# Mutating a minibinder against a bacterial thioredoxin-like protein

A methionine on a target loop stands out at this site: the binder both rests side chains against it and forms a hydrogen bond with its backbone. The target is a bacterial thioredoxin-like fold domain-containing protein, and the binder is an 87-residue minibinder. All structures and binding effects here are model predictions, so experiments might show something different.

Target sequence: MKNIKVLGTGCASCKTTMKMIEDVAEAKGVAIALEKIEELQAIMGYGVMSTPAVVVDGKLVHAGGIPSRSQIEAWI

Starting binder: SDLLEEVKEKYKDLEEAEEGEEMSAEEALEIVEDVMRRVRRRVRRRRVRRRLLRLFRELRRSLRRNPRRISKRFLFDLIRKIIRKGQ

Predicted structure:
Amino acid sequence: MKNIKVLGTGCASCKTTMKMIEDVAEAKGVAIALEKIEELQAIMGYGVMSTPAVVVDGKLVHAGGIPSRSQIEAWI
Amino acid sequence: SDLLEEVKEKYKDLEEAEEGEEMSAEEALEIVEDVMRRVRRRVRRRRVRRRLLRLFRELRRSLRRNPRRISKRFLFDLIRKIIRKGQ
């Protein structure tokens, strides 16, 4: 099961990103644990300079803007 | 006056920026330094002042370690969250 974190400061793009990740996981039949991270020090700890940002199994794979569906498919 | 209101007024352009609009780390550092000066002048409670400055030093350190461009809205959101968390 993949652990996916979406880092965000409360922007609408973060909710869209969460939904897209859920949709891809369902379509591929992959079990995921999906979590939104809004805590200030956690976000700063990843060193991102823009949100939404996506962390897959502890690795930052995306920062800034809504990822494409094909990008998400590659991560899951 | 309320620190958060003062910062919101001064940096309304950051709050209202388009989501993808960026600025340099150097410009962001200047803003953080200005906010820290305002904390020193406006926040009278010593414990609150120290906590806010500690959090802003963490932000400053992060910006120095990552000398890339930063989203204007993201920077404003971080500043707002620090002010709220520290008070």

That methionine is M49, and a nearby target helix presents L40, Q41, I43 and M44. Every mutation is in the binder, and each mutant is compared with the parent sequence, meaning the best design so far.

## F74→T

F74, on binder helix 4, nestles among target T9, I43, V48, M49, S50 and T51. With threonine here, the modelled interface deteriorates. T74 keeps M49 and S50 and hydrogen-bonds to the T51 backbone, which apparently cannot repay the lost packing on T9, I43 and V48.

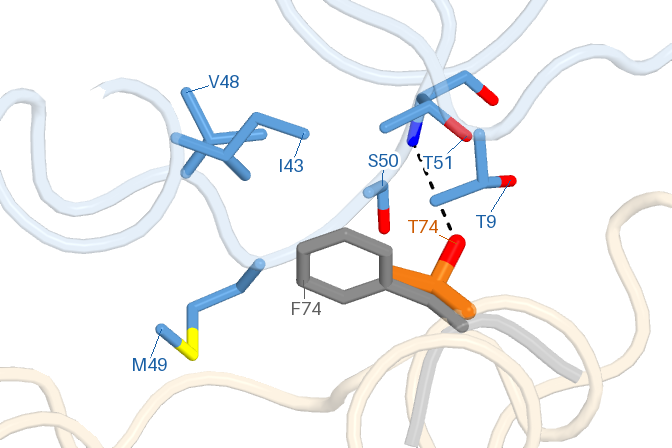
F74→T, with the old side chain gray, the new one orange, and target T9, I43 and V48 to T51 blue. In every panel, a dashed line is a polar contact in that particular model; the text counts only contacts that most of the models share.

## S62→K

S62, on binder helix 3, only grazes target M44 and M49. The lysine mutant is predicted to bind about equally well and is not kept. K62 lies against M44 and hydrogen-bonds to its backbone, while binder E58 also reaches M44. The cost of restraining a flexible, charged side chain may cancel these gains.

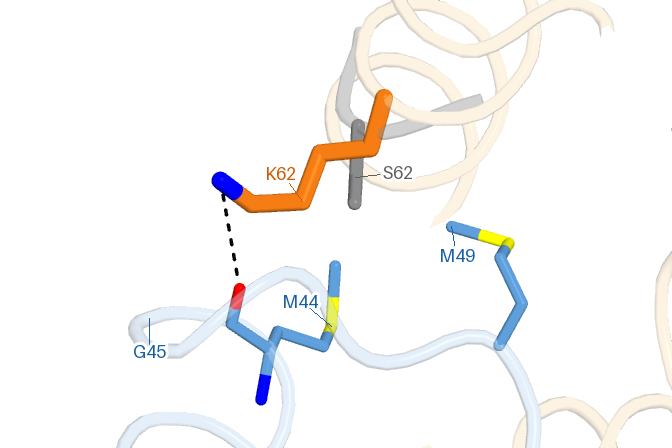
S62→K beside target M44, G45 and M49.

## L55→R

L55, on helix 3, makes only marginal contact with target Q41. Arginine gives a mutant predicted to bind worse. It cannot be placed reliably in the model, so contacts offer no explanation.

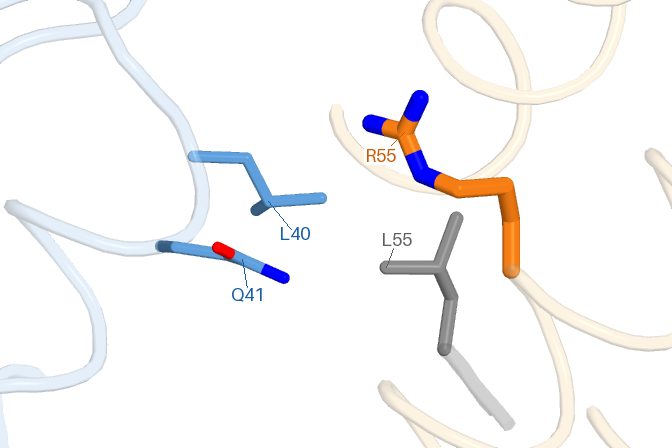
L55→R near target L40 and Q41.

## K81→M

K81, on helix 4, rests against target T9. The modelled interface improves with methionine, and this mutant becomes the parent sequence. M81 retains T9 and adds target L40, suggesting that a long, uncharged side chain suits the edge of this nonpolar patch.

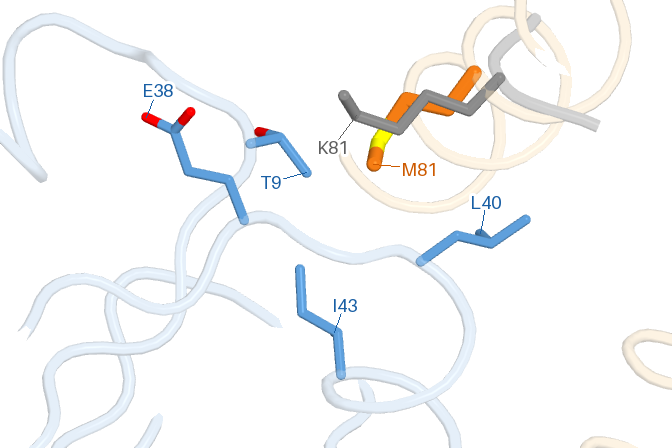
K81→M with target T9, E38, L40 and I43.

## F74→W

Tryptophan replaces the F74 ring that sits between target T9, I43 and the M49 loop. Predicted binding is far worse. No dependable pose emerges, although a plausible inference is that the fused rings are too bulky for this pocket.

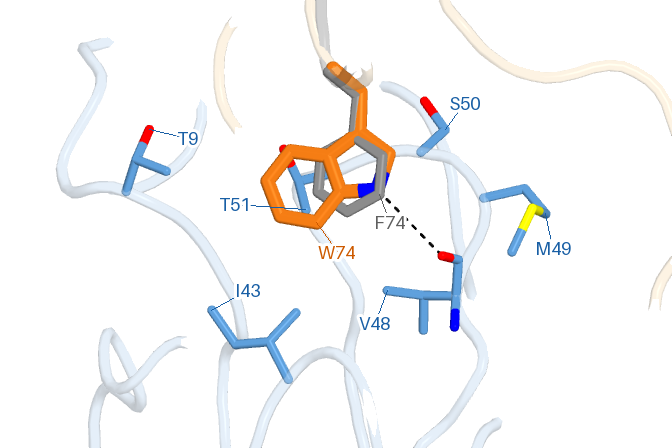
F74→W among target T9, I43 and V48 to T51.

## M81→I

M81, which spans target T9 and L40, changes to isoleucine. The modelled interface deteriorates. I81 touches only T9, and its shorter, branched shape may adapt to this surface less well than methionine does.

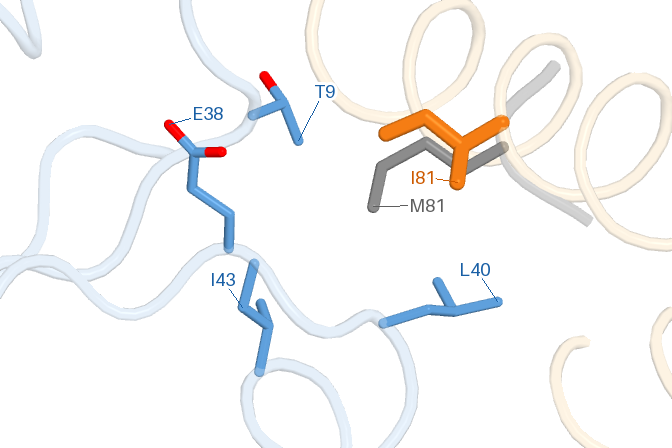
M81→I beside target T9, E38, L40 and I43.

## F74→H

Histidine takes the place of F74 against target T9, I43 and V48 to T51. This mutant is predicted to bind worse. H74 hydrogen-bonds to the V48 backbone and touches V48, M49 and S50, but misses T9, I43 and T51. The smaller, more polar ring probably underfills the pocket.

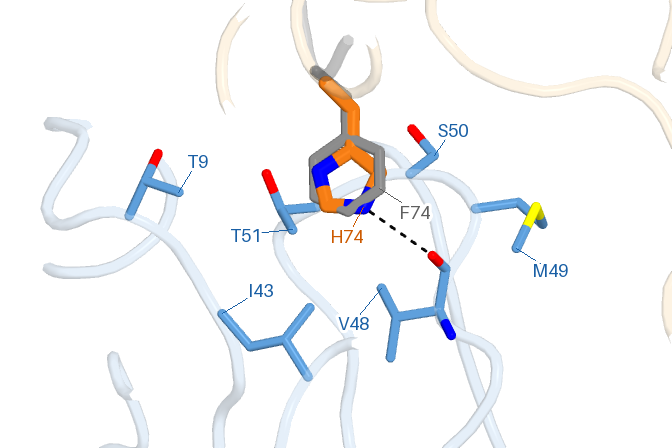
F74→H with target T9, I43 and V48 to T51.

## L59→F

L59, on helix 3, leans on target M44. With phenylalanine, the modelled interface deteriorates sharply. F59 touches both M44 and M49, so the contacts alone do not explain the loss. The larger, rigid ring may crowd its surroundings.

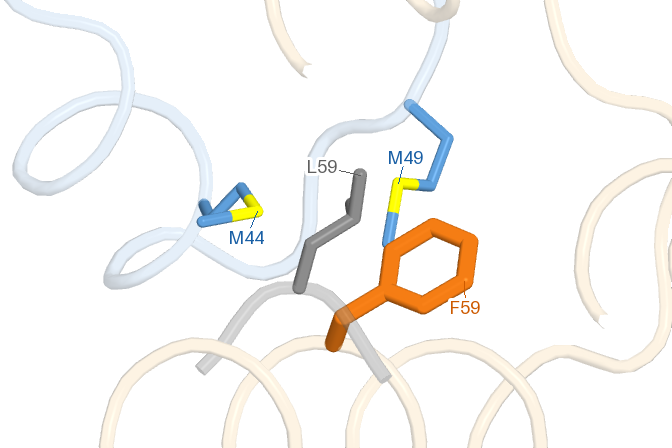
L59→F next to target M44 and M49.

## F56→L

F56, also on helix 3, has no consistent contact with the target. The leucine mutant is predicted to bind better and becomes the parent sequence. L56 has no such contact either, so any benefit is presumably indirect, perhaps through the binder's own packing.

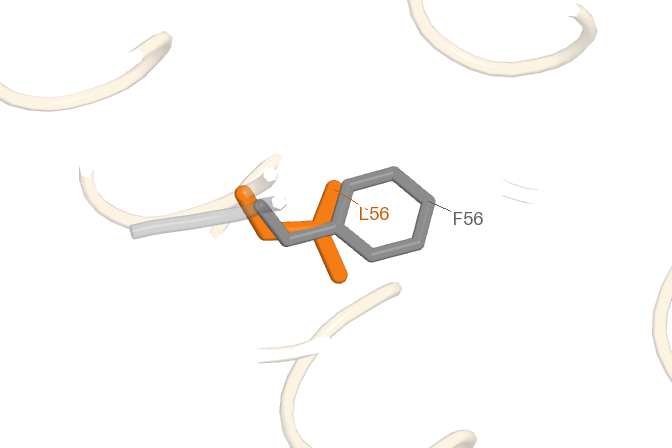
F56→L, with no target residue close enough to be drawn.

## F74→Y

Tyrosine adds a hydroxyl to F74, whose ring contacts target T9, I43 and V48 to T51. The modelled interface improves, and the mutation is carried forward. Y74 preserves all that packing and adds a hydrogen bond to the V48 backbone. Histidine also bonds there, so the advantage seems to lie in making the bond while still filling the pocket.

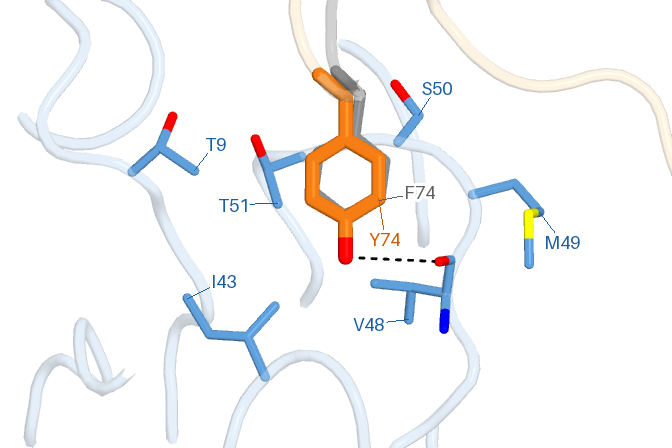
F74→Y among target T9, I43 and V48 to T51.

## S62→F

S62, still only brushing target M44 and M49, changes to phenylalanine. The mutant is predicted to bind better and takes over as the parent sequence. F62 lies across target M44, G47 and M49. Elsewhere, binder N66 picks up contact with target M49, and binder L78 with target L40. Aromatic rings pair well with methionine, which may explain why phenylalanine helps where lysine makes little difference.

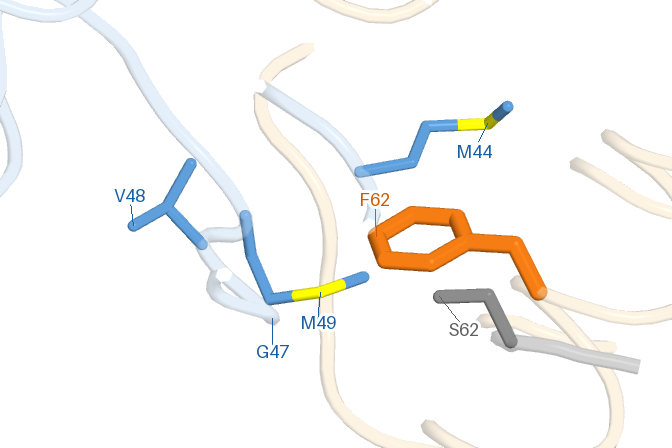
S62→F with target M44, G47, V48 and M49.

## Y74→N

Asparagine replaces Y74, which fills the target pocket from T9 and I43 to the M49 loop and bonds to the V48 backbone. The modelled interface deteriorates greatly. N74 hydrogen-bonds to the V48 and M49 backbones but packs against only M49 and S50. Binder L59, R68 and L78 also lose their packing against target M44, M49 and L40, respectively, suggesting that the ring helps seat the wider interface.

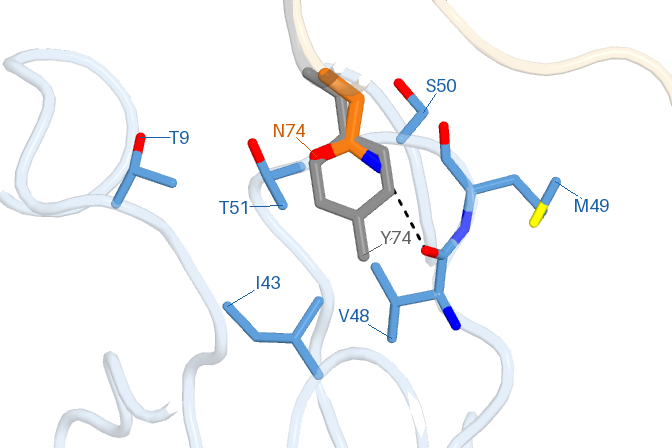
Y74→N beside target T9, I43 and V48 to T51.

## E58→R

In the parent sequence, E58 on helix 3 lies against target Q41. Reversing its charge with arginine makes predicted binding worse. R58 still touches Q41 and hydrogen-bonds to it, but binder L59 loses target M44. That nonpolar contact may be worth more than the added bond.

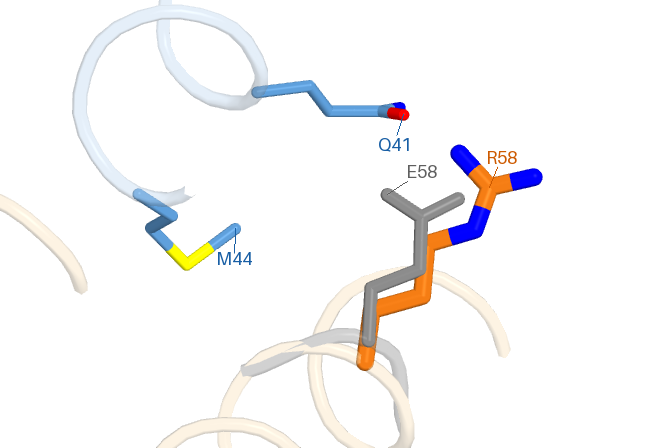
E58→R near target Q41 and M44.

## K85→V

K85, near the end of helix 4, forms a salt bridge with target E39. When valine replaces it, the modelled interface deteriorates. Short and uncharged, V85 makes no lasting target contact, so the missing charge pair is the likely cause.

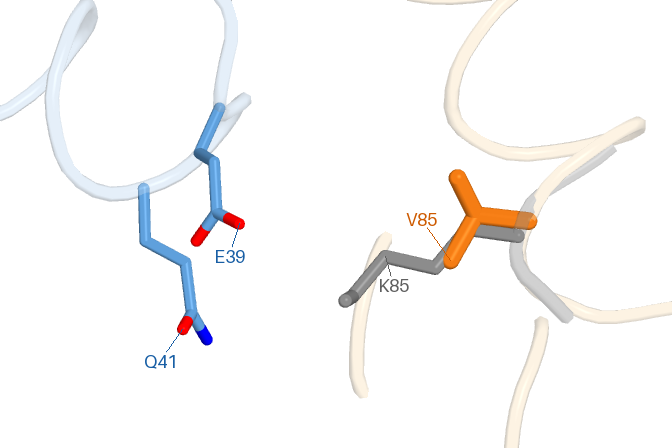
K85→V with target E39 and Q41.

## M81→I alongside L56, F62 and Y74

Isoleucine replaces M81 in the current parent sequence, where the methionine still touches target T9 and L40. The mutant is again predicted to bind worse. This time I81 keeps both partners, while binder L59 loses target M44. Failure to reach L40 therefore cannot explain both isoleucine results, and an awkward branched shape is the more consistent inference.

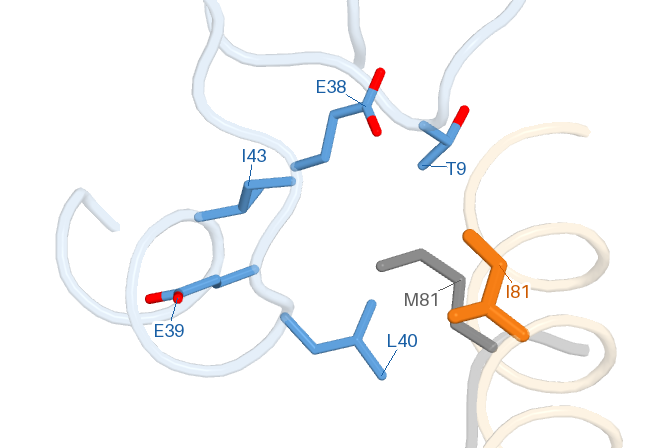
M81→I among target T9, E38, E39, L40 and I43.

## E18→D

E18 sits in a binder loop with no persistent target contact. Shortening it to aspartate leaves the modelled interface essentially unchanged, and the parent sequence stays. D18 keeps the charge and likewise finds no steady partner, which probably explains the neutral result.

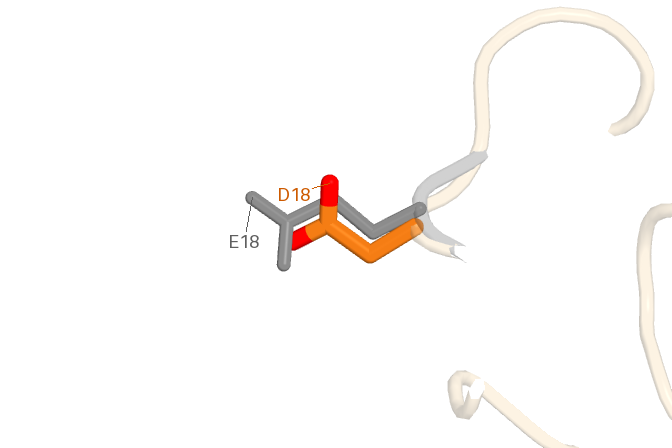
E18→D, with no target residue near enough to show.

## I82→F

I82, on helix 4, sits against target L40. The phenylalanine mutant is predicted to bind far worse. F82 meets target M44 instead, as does binder L78, while binder L59 loses it. Binder Y74 no longer touches target T9, and binder D77 loses its hydrogen bond to that threonine. Together, these changes suggest that the ring pushes helix 4 out of position.

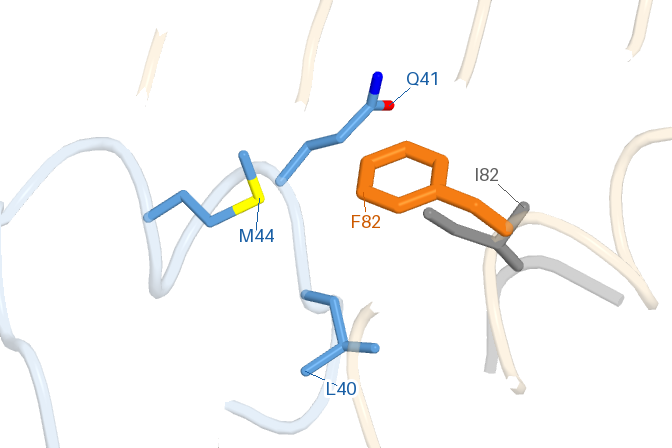
I82→F beside target L40, Q41 and M44.

## The final design: F56→L, S62→F, F74→Y and K81→M

The best design carries these four mutations. It is predicted to bind far better than the starting binder, and its interface is modelled with confidence.

Final binder: SDLLEEVKEKYKDLEEAEEGEEMSAEEALEIVEDVMRRVRRRVRRRRVRRRLLRLLRELRRFLRRNPRRISKRYLFDLIRMIIRKGQ

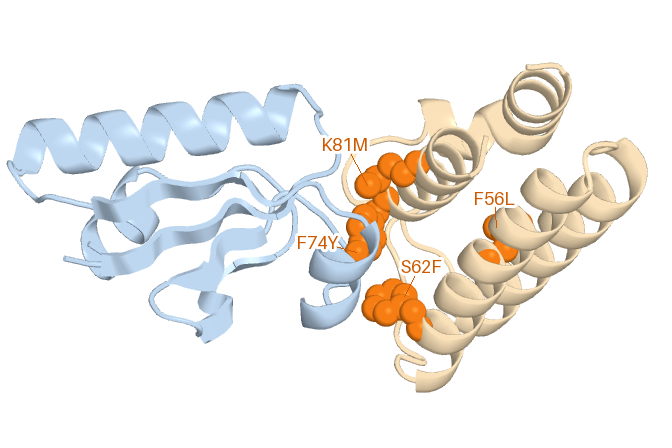
The final complex, with the target pale blue, the binder pale orange and the side chains that differ from the start as orange spheres.

## What this target wants from a binder

The predictions favor a six-membered aromatic ring at binder position 74, between target T9, I43 and the M49 loop. Tyrosine does best, combining full packing with a bond to the V48 backbone. They also favor phenylalanine at 62 across target M44 and M49, flexible methionine at 81 against target T9 and L40, and leucine at 56, away from direct contact.

Around these, the modelled interface prefers medium-sized aliphatic side chains, with binder L59 on target M44 and binder I82 on target L40, plus a positive charge at 85 opposite target E39. Hydrogen bonds from binder S71 to the target M49 backbone and from binder D77 to target T9 appear in both the starting and final designs, though neither position is tested.

The predictions argue against phenylalanine at 59 or 82, tryptophan or smaller polar residues at 74, isoleucine at 81, valine at 85 and arginine at 55 or 58. On this surface, they reward a new hydrogen bond only when the surrounding nonpolar packing survives.